Scientist: The target is a type 12 methyltransferase from Clostridium: MYFDYVAKEWDTPRRIERAKIISKEISRSIDNIEIKSAMEFGCGTGLISLNLVNKFKNITLIDNSEEMIQIVNKKISECDFQNIKSICDNITDMKINDTYDVIYSSMSLHHIVNVKKVLNKLYYSLNSDGVLCIVDLNEENGRFHKNEEDFNGHNGFNQQWLKEVVEEVGFKSVKSRTFYNGRKNIDGEEVPYSLFILSALKEDRGYLIEV

The starting minibinder is: GSDDDDDDDDDGLTPAERREMRMQNAFSQAVFEIYLAAMALANELSQAKGSDGDDDDDDDDDDDSDDIMHALMDAIFRLAAAALRMRERRAQSQ

Predicted complex (target, then binder):
């Protein structure tokens, strides 16, 4: 049972605490969560979804890193999770054969060059009345990823821009807000950043009209 | 009646089976929270011992600290695994 020692570099106290906050915000964004099937793309070591295992009917985890998926699979096995499975694949290229009631992601969408293409895929992978939840970086000046070679993603998102792209795909009731402020140590400097949560519905059931 | 049909819609599980699945998942979640606490403690023990980032690292520096951390982690996971086996035994005996 040595996967925990390999995962120590990834499951730092800051990441663990942040994952608890993020998972709570995702849970708050979804009604009747217990009966819903979910998918997370870019799951990393699984910290977000493994905090939500008893909230969803089942969860499918997707990450393109074999190392991350091996860590996740060891956690699933050692904790005896019965309603979670993982897939090692690239969300941009993979064929999604199932549909889900909820799709969420944390800190992953900004790595994807063609955001609209992926959002279209997610839209068609959602059941009727399905919910999309995106947690990601607010727009920043490029300091967050300055030490990552080969980074060609986005330096966070302007929330209004992302709302418009999500609406263009066909989502309704698109809402977003900043909920988290944090710091990342980069070369001995604490660099501030903030996260937003965006939620959107595949179909609008009209329950908004009563207000 | 029709109430029974509504209760059997998901996965072909009865309401009792669905409740058991939720309890299983809650127990697994609790084991995961123990894992998270163990990781946090291990990181704090490591930082408290070697906070001096000096270059006096002679490869033999804090093997005892790392060994203690690994032993603690192993003991915690052994306890979690034992708890899971006890839960399985009770489920089988009922």
């Amino acid at each position: 049972m040595y996967f925990d020692y390999v995962a120590k570099e990834w499951d730092t106290p800051r990441r663990i605490e942040r994952a608890k906050i993020i998972s709570k915000e995702i849970s708050r964004s979804i009604d009747n969560i217990e009966i819903k099937s979910a998918m997370e793309f870019g799951c990393g070591t699984g910290l977000i979804s493994l905090n939500l295992v008893n909230k969803f009917k089942n969860i499918t985890l997707i990450d393109n890193s074999e190392e991350m998926i091996q860590i996740v699979n060891k956690k699933i096995s050692e904790c005896d999770f019965q309603n979670i499975k993982s897939i090692c694949d690239n969300i941009t290229d993979m064929k999604i054969n199932d549909t889900y009631d909820v799709i969420y992601s944390s800190m992953s969408l900004h790595h994807i060059v063609n955001v609209k293409k992926v959002l279209n895929k997610l839209y068609y992978s959602l059941n009727s009345d399905g919910v999309l939840c995106i947690v990601d970086l607010n727009e920043e000046n490029g300091r967050f990823h300055k030490n990552e070679e080969d980074f060609n993603g986005h330096n966070g998102f302007n929330q209004q821009w992302l709302k418009e792209v999500v609406e263009e795909v066909g989502f309704k009731s698109v809402k977003s807000r900043t909920f988290y402020n944090g710091r990342k140590n980069i070369d001995g400097e604490e660099v501030p950043y903030s996260l937003f949560i965006l939620s959107a519905l595949k179909e609008d059931r009209g329950y908004l009209i009563e207000v | 009646g029709s109430d029974d049909d509504d209760d059997d819609d998901d996965d072909g599980l009865t309401p009792a089976e669905r409740r058991e699945m939720r309890m299983q998942n809650a127990f697994s979640q609790a084991v995961f929270e123990i894992y998270l606490a163990a990781m946090a403690l291990a990181n704090e023990l490591s930082q408290a011992k070697g906070s001096d980032g000096d270059d006096d690292d002679d490869d033999d520096d804090d093997d005892d600290s790392d060994d203690i951390m690994h032993a603690l982690m192993d003991a915690i996971f052994r306890l979690a695994a034992a708890a899971l086996r006890m839960r399985e035994r009770r489920a089988q005996s009922q």

Every structure here is modeled, so each effect on binding is a prediction rather than a measurement.

Binder V31, on helix 1, rests against target C79. Does V31R strengthen binding?

Colleague: Yes, predicted binding strengthens, and this mutant becomes the reference. Arginine still touches C79, probably because its long stem can stand in for valine. The binder shifts, adding packing between its Y35 and target D11, while its L84 leaves target D80.

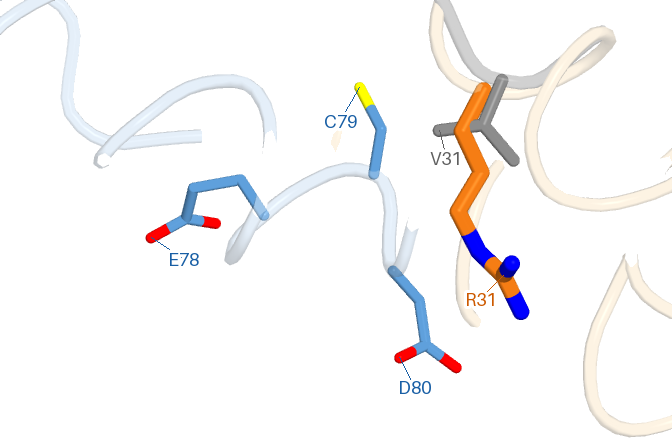
V31R near target E78, C79 and D80, with the old side chain gray, the new one orange and target residues blue. Dashes in these pictures mark polar contacts in a single prediction; the discussion ignores those that don't recur across predictions.

Scientist: Binder S46 has no lasting contact. How would affinity compare with S46Q alone?

Colleague: Predicted affinity is comparable, so the reference stays. Glutamine reaches target K8, but the binder shifts and its M39 loses that residue, so gains and losses may cancel.

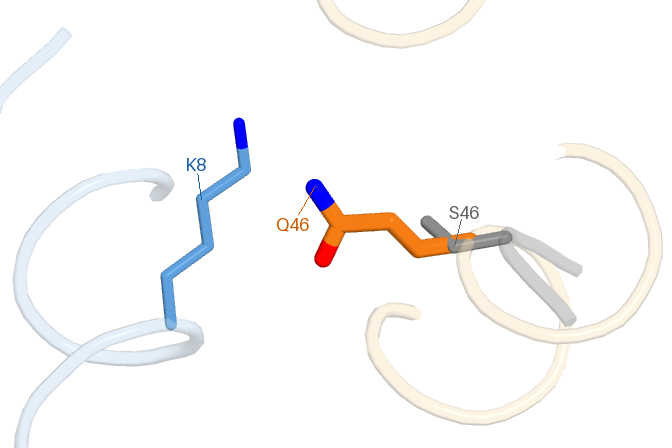
S46Q beside target K8.

Scientist: Binder Y35 lies against target F3, D11 and K75, hydrogen-bonding to D11. Does Y35V reduce binding?

Colleague: Yes, predicted binding drops sharply, and no reliable bound arrangement emerges. Valine probably cannot replace the ring's reach and its hydroxyl.

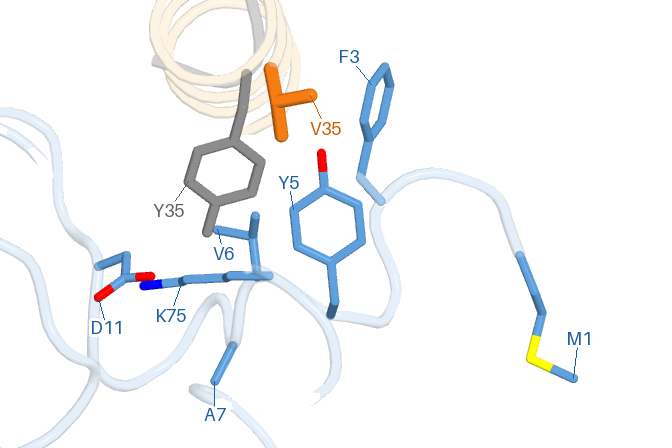
Y35V with target residues including F3, D11 and K75.

Scientist: Binder R31 touches target C79, and binder D67, on helix 2, grazes target Y5. Would R31V/D67S lose grip?

Colleague: Yes, its modeled grip loosens. Valine keeps C79, serine has no stable partner, and binder Y35 loses its packing against target D11, though binder E33 gains a salt bridge to target K20. Undoing the helpful V31R is the likely cause, but D67S may contribute.

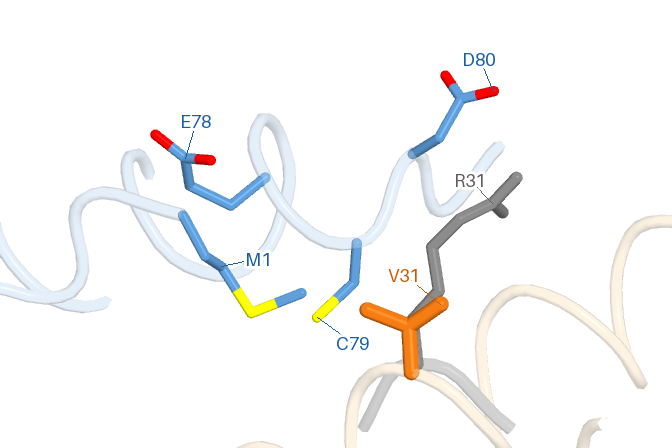
R31V near target E78, C79 and D80.

Scientist: Binder S28 hydrogen-bonds to the backbone of target C79 and D80 and touches F81. Binder F32 sits among target L50, N51, C79 and F81. If we make S28H/F32Y, do we lose affinity?

Colleague: Yes, computed affinity falls steeply, with no dependable placement of the binder. Both side chains grow and may crowd this patch, but their effects cannot be separated.

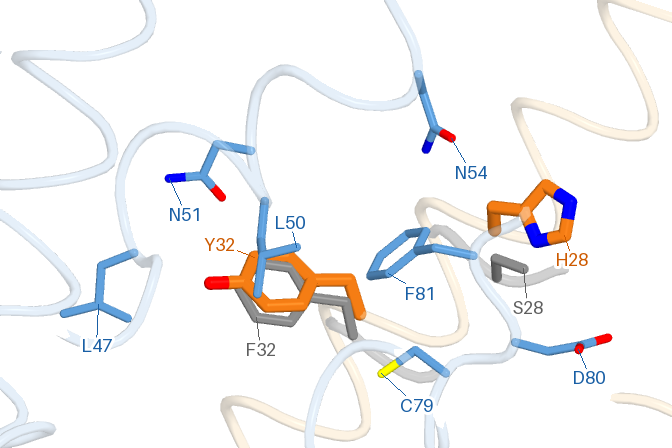
S28H/F32Y among target L50, N51, C79, D80 and F81.

Scientist: Binder F32 and Y35 have those same contacts, N43 touches target P13, and binder R78 brushes target M1 and E78. After F32R/Y35I/N43V/R78Y, is binding more or less avid?

Colleague: Far less avid, the prediction suggests, and the binding position is uncertain. Losing both aromatic rings is a plausible cause, though no mutation is isolated.

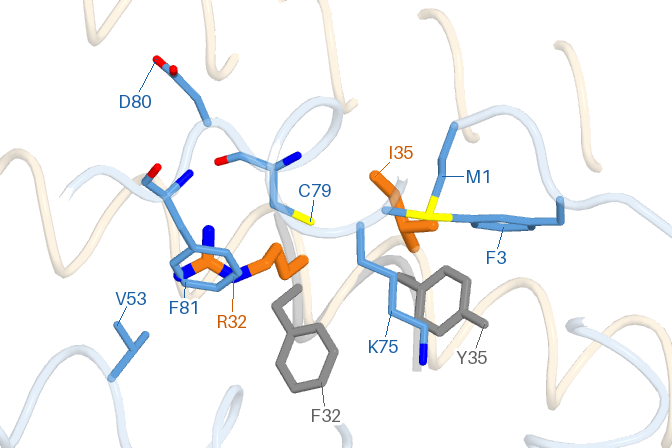
F32R/Y35I laid onto the earlier design's pose, near target F3, K75, C79 and F81.

Scientist: Binder A26 has no regular partner, and R31 meets target C79. Binder F77 touches target M1, which binder D74 only skims. Does A26P/R31Y/D74R/F77Y strengthen binding?

Colleague: No, predicted binding gets much weaker, without a trustworthy complex. Proline may disrupt helix 1, although the other mutations could matter too.

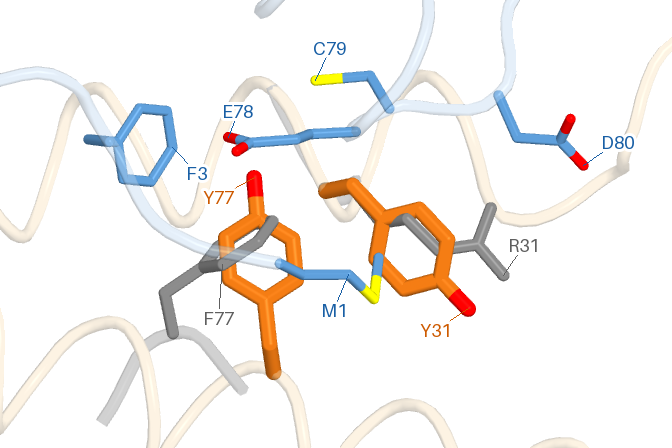
R31Y/F77Y near target M1, F3, C79 and D80.

Scientist: Binder A26 still lacks a partner, while S28 touches target F81 and bonds to the neighboring backbone. How would affinity compare with A26L/S28A?

Colleague: Predicted affinity is higher, making this the reference. Leucine just reaches target N54, and alanine keeps F81 without the hydrogen bonds. The binder resettles, bringing its A38 onto target F3 and its M39 onto target V6 and D11, while its Y35 loses packing on F3 and D11. The new fit may help, as may alanine's preference for helices, but neither mutation earns sole credit.

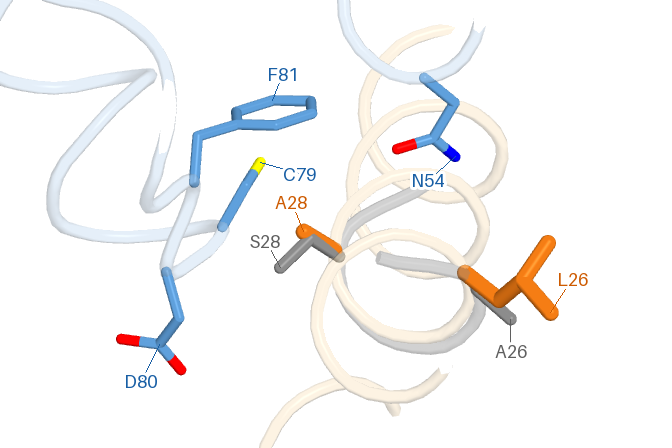
A26L/S28A near target N54, C79, D80 and F81.

Scientist: Binder Q29 contacts target N54, and binder A40 grazes target P13 and I16. Does Q29K/A40F reduce binding?

Colleague: No, modeled binding holds, and the reference stays. Lysine meets target N51 and V53, and phenylalanine covers P13 and E17. Binder H70 loses a hydrogen bond to target D4, perhaps offsetting the added packing.

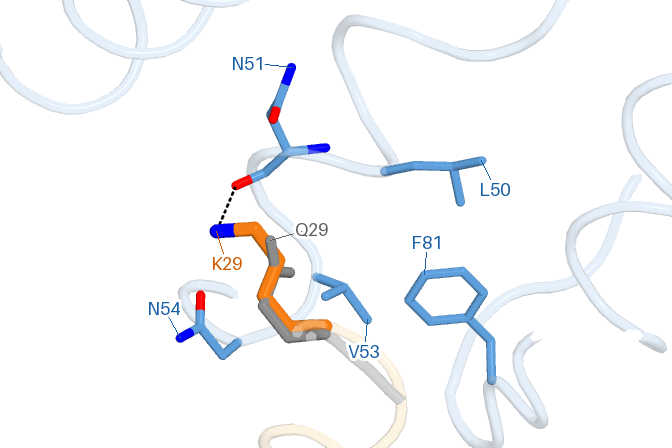
Q29K near target N51, V53 and N54.

Scientist: Binder R31 now hydrogen-bonds to the backbone of target C79 and forms a salt bridge with D80. Binder L36 touches target I16. Would R31Y/L36Y lose grip?

Colleague: Yes, its predicted grip loosens greatly, leaving no convincing fit. Tyrosine cannot supply arginine's charge, and a ring at 36 may be too bulky. Either could be responsible.

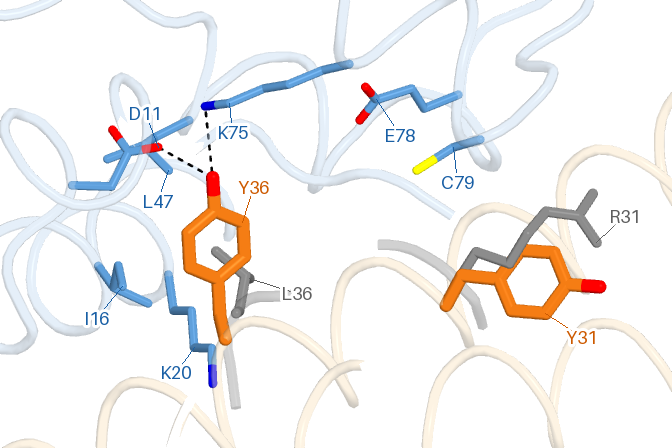
R31Y/L36Y near target I16, K20, E78 and C79.

Scientist: Binder A28 touches target F81. Binder R78 forms a salt bridge with target E78, near the like-charged K74. If we make A28V/R78N, do we lose affinity?

Colleague: Yes, computed affinity plunges, and the binder cannot be placed reliably. Branched valine may crowd position 28, as histidine may have, but removing the salt bridge could also hurt.

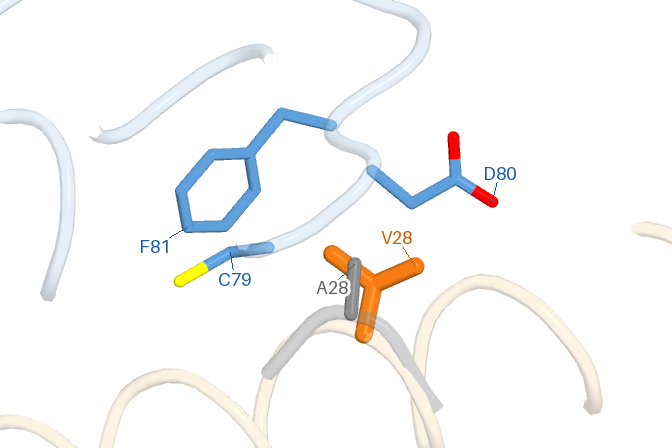
A28V beside target C79, D80 and F81.

Scientist: Binder N43 touches target A7 and P13, hydrogen-bonding to the A7 backbone. After N43D, is binding more or less avid?

Colleague: Less avid, by prediction. Aspartate keeps P13 but loses A7, probably because it lacks the amide needed to donate a hydrogen bond to a backbone carbonyl. Binder M39 also loses target F3, V6 and A7.

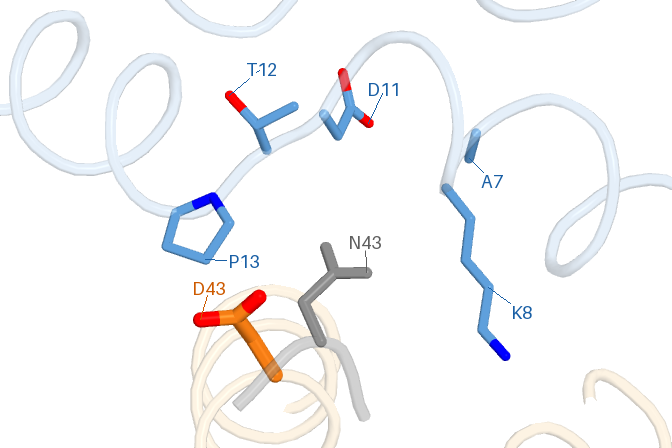
N43D near target A7, D11 and P13.

Scientist: Binder Q24 only brushes target Q82. Does Q24R strengthen binding?

Colleague: No, predicted binding stays about the same, so the reference stands. Arginine settles against Q82, but binder R85 loses its salt bridge to target D80, possibly an even trade.

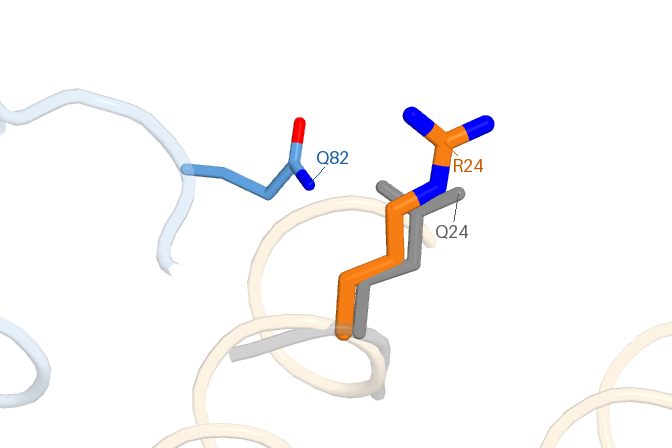
Q24R beside target Q82.

Scientist: Binder F32 still nestles among target L50, N51, C79 and F81. Imagine changing only that, to F32I. How would affinity compare?

Colleague: Predicted affinity is far lower, with no credible docking. Hydrophobicity alone seems insufficient, and this patch probably needs the broad, flat ring.

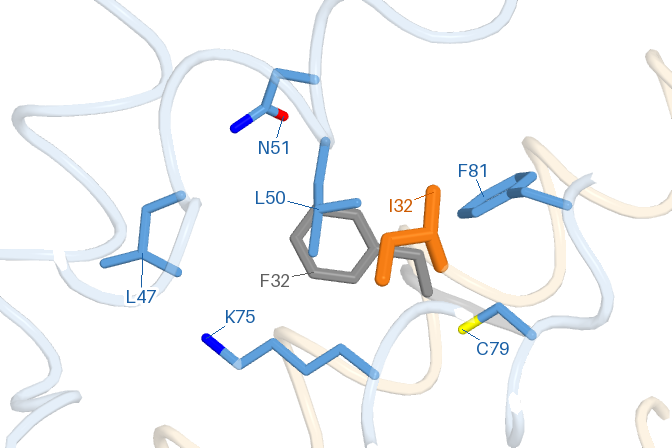
F32I among target L50, N51, C79 and F81.

Scientist: Does F32D, replacing the same ring in that patch, reduce binding?

Colleague: Yes, modeled binding falls drastically, again without a dependable arrangement. Aspartate removes the ring and would likely be costly to bury against these mostly nonpolar residues.

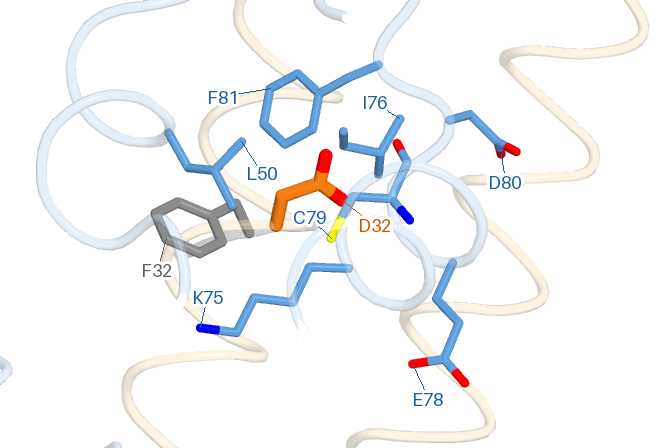
F32D laid onto the earlier design's pose, near target L50, C79 and F81.

Scientist: Binder Q29 touches target N54, and binder M39 contacts target F3, V6, A7 and D11. Binder A40 skims target P13 and I16, while binder R87 has no lasting contact. Would Q29K/M39I/A40F/R87A lose grip?

Colleague: No, its predicted grip tightens, and it becomes the reference. On the target, lysine meets V53, isoleucine meets F3, A7, D11 and I16, and phenylalanine covers P13 and E17. Binder Y35 regains target F3. Since Q29K/A40F alone changes little, better packing by isoleucine is plausible, but R87A or the combination may matter.

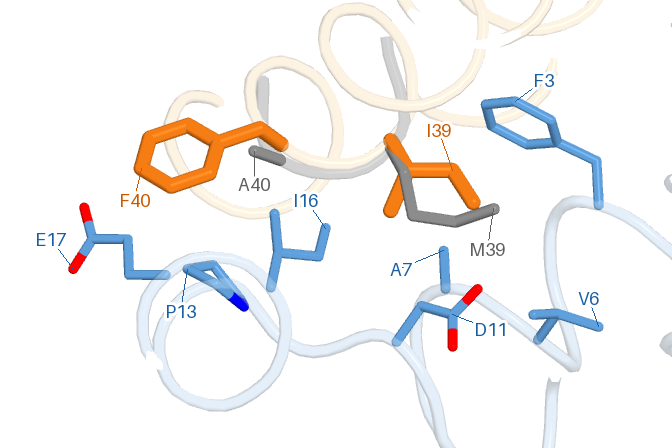
M39I/A40F near target F3, A7, D11, P13, I16 and E17.

Scientist: Binder K29 rests on target V53. If we make K29R, do we lose affinity?

Colleague: No, computed affinity is kept, and the reference retains lysine. Arginine trades V53 for packing and hydrogen bonds with target N51, which may only repay the cost of displacing water.

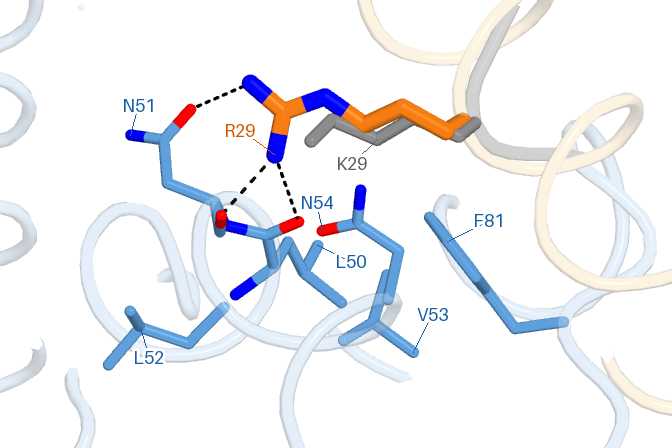
K29R near target N51, V53 and N54.

Scientist: Binder A42 lightly touches target F3. After A42V, is binding more or less avid?

Colleague: Less avid, the model suggests. Valine packs against F3, but binder N43 loses its packing against target A7. The branched side chain may disturb its neighbor or suit the helix less well.

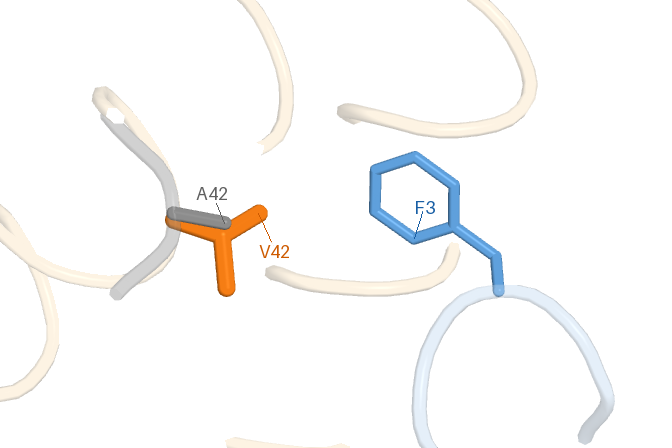
A42V beside target F3.

Scientist: Which design is best overall?

Colleague: The one carrying A26L/S28A/Q29K/V31R/M39I/A40F/R87A. It is predicted to bind far better than the start, with moderate confidence in its interface.

Its sequence is: GSDDDDDDDDDGLTPAERREMRMQNLFAKARFEIYLAAIFLANELSQAKGSDGDDDDDDDDDDDSDDIMHALMDAIFRLAAAALRMAERRAQSQ

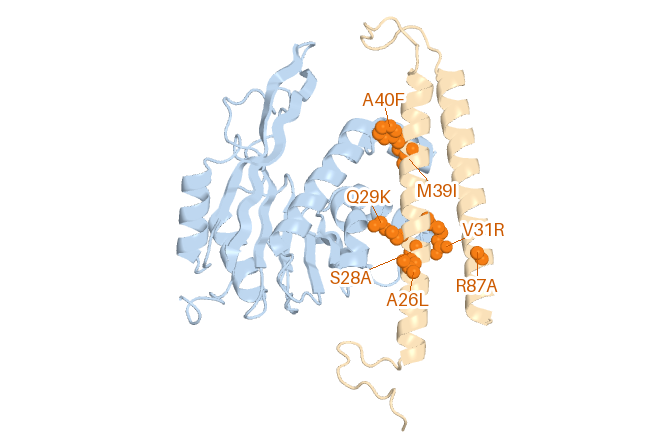
The final complex, with the target pale blue, the binder pale orange and side chains that differ from the start as orange spheres.

Scientist: What does this target want from a binder?

Colleague: The predictions favor two aromatic anchors on binder helix 1: F32 against target L50, N51, C79 and F81, and Y35 against target F3 and K75. They also favor arginine at binder position 31, beside target C79 and D80, and asparagine at 43, bonding to the target's A7 backbone.

Small alanine at binder 28, against target F81, and hydrophobic isoleucine at 39, against target F3 and I16, are favored too, though only in combination with other mutations. Helix 2 adds salt bridges from binder D67, R78 and R85 to target K8, E78 and D80, respectively.

On the binder, the predictions argue against removing either anchor ring, aspartate at 43 and valine at 42, and less certainly against bulk at 28 or proline within helix 1. Extra polar side-chain contacts from positions 24, 29 or 46 bring no clear predicted gain on their own.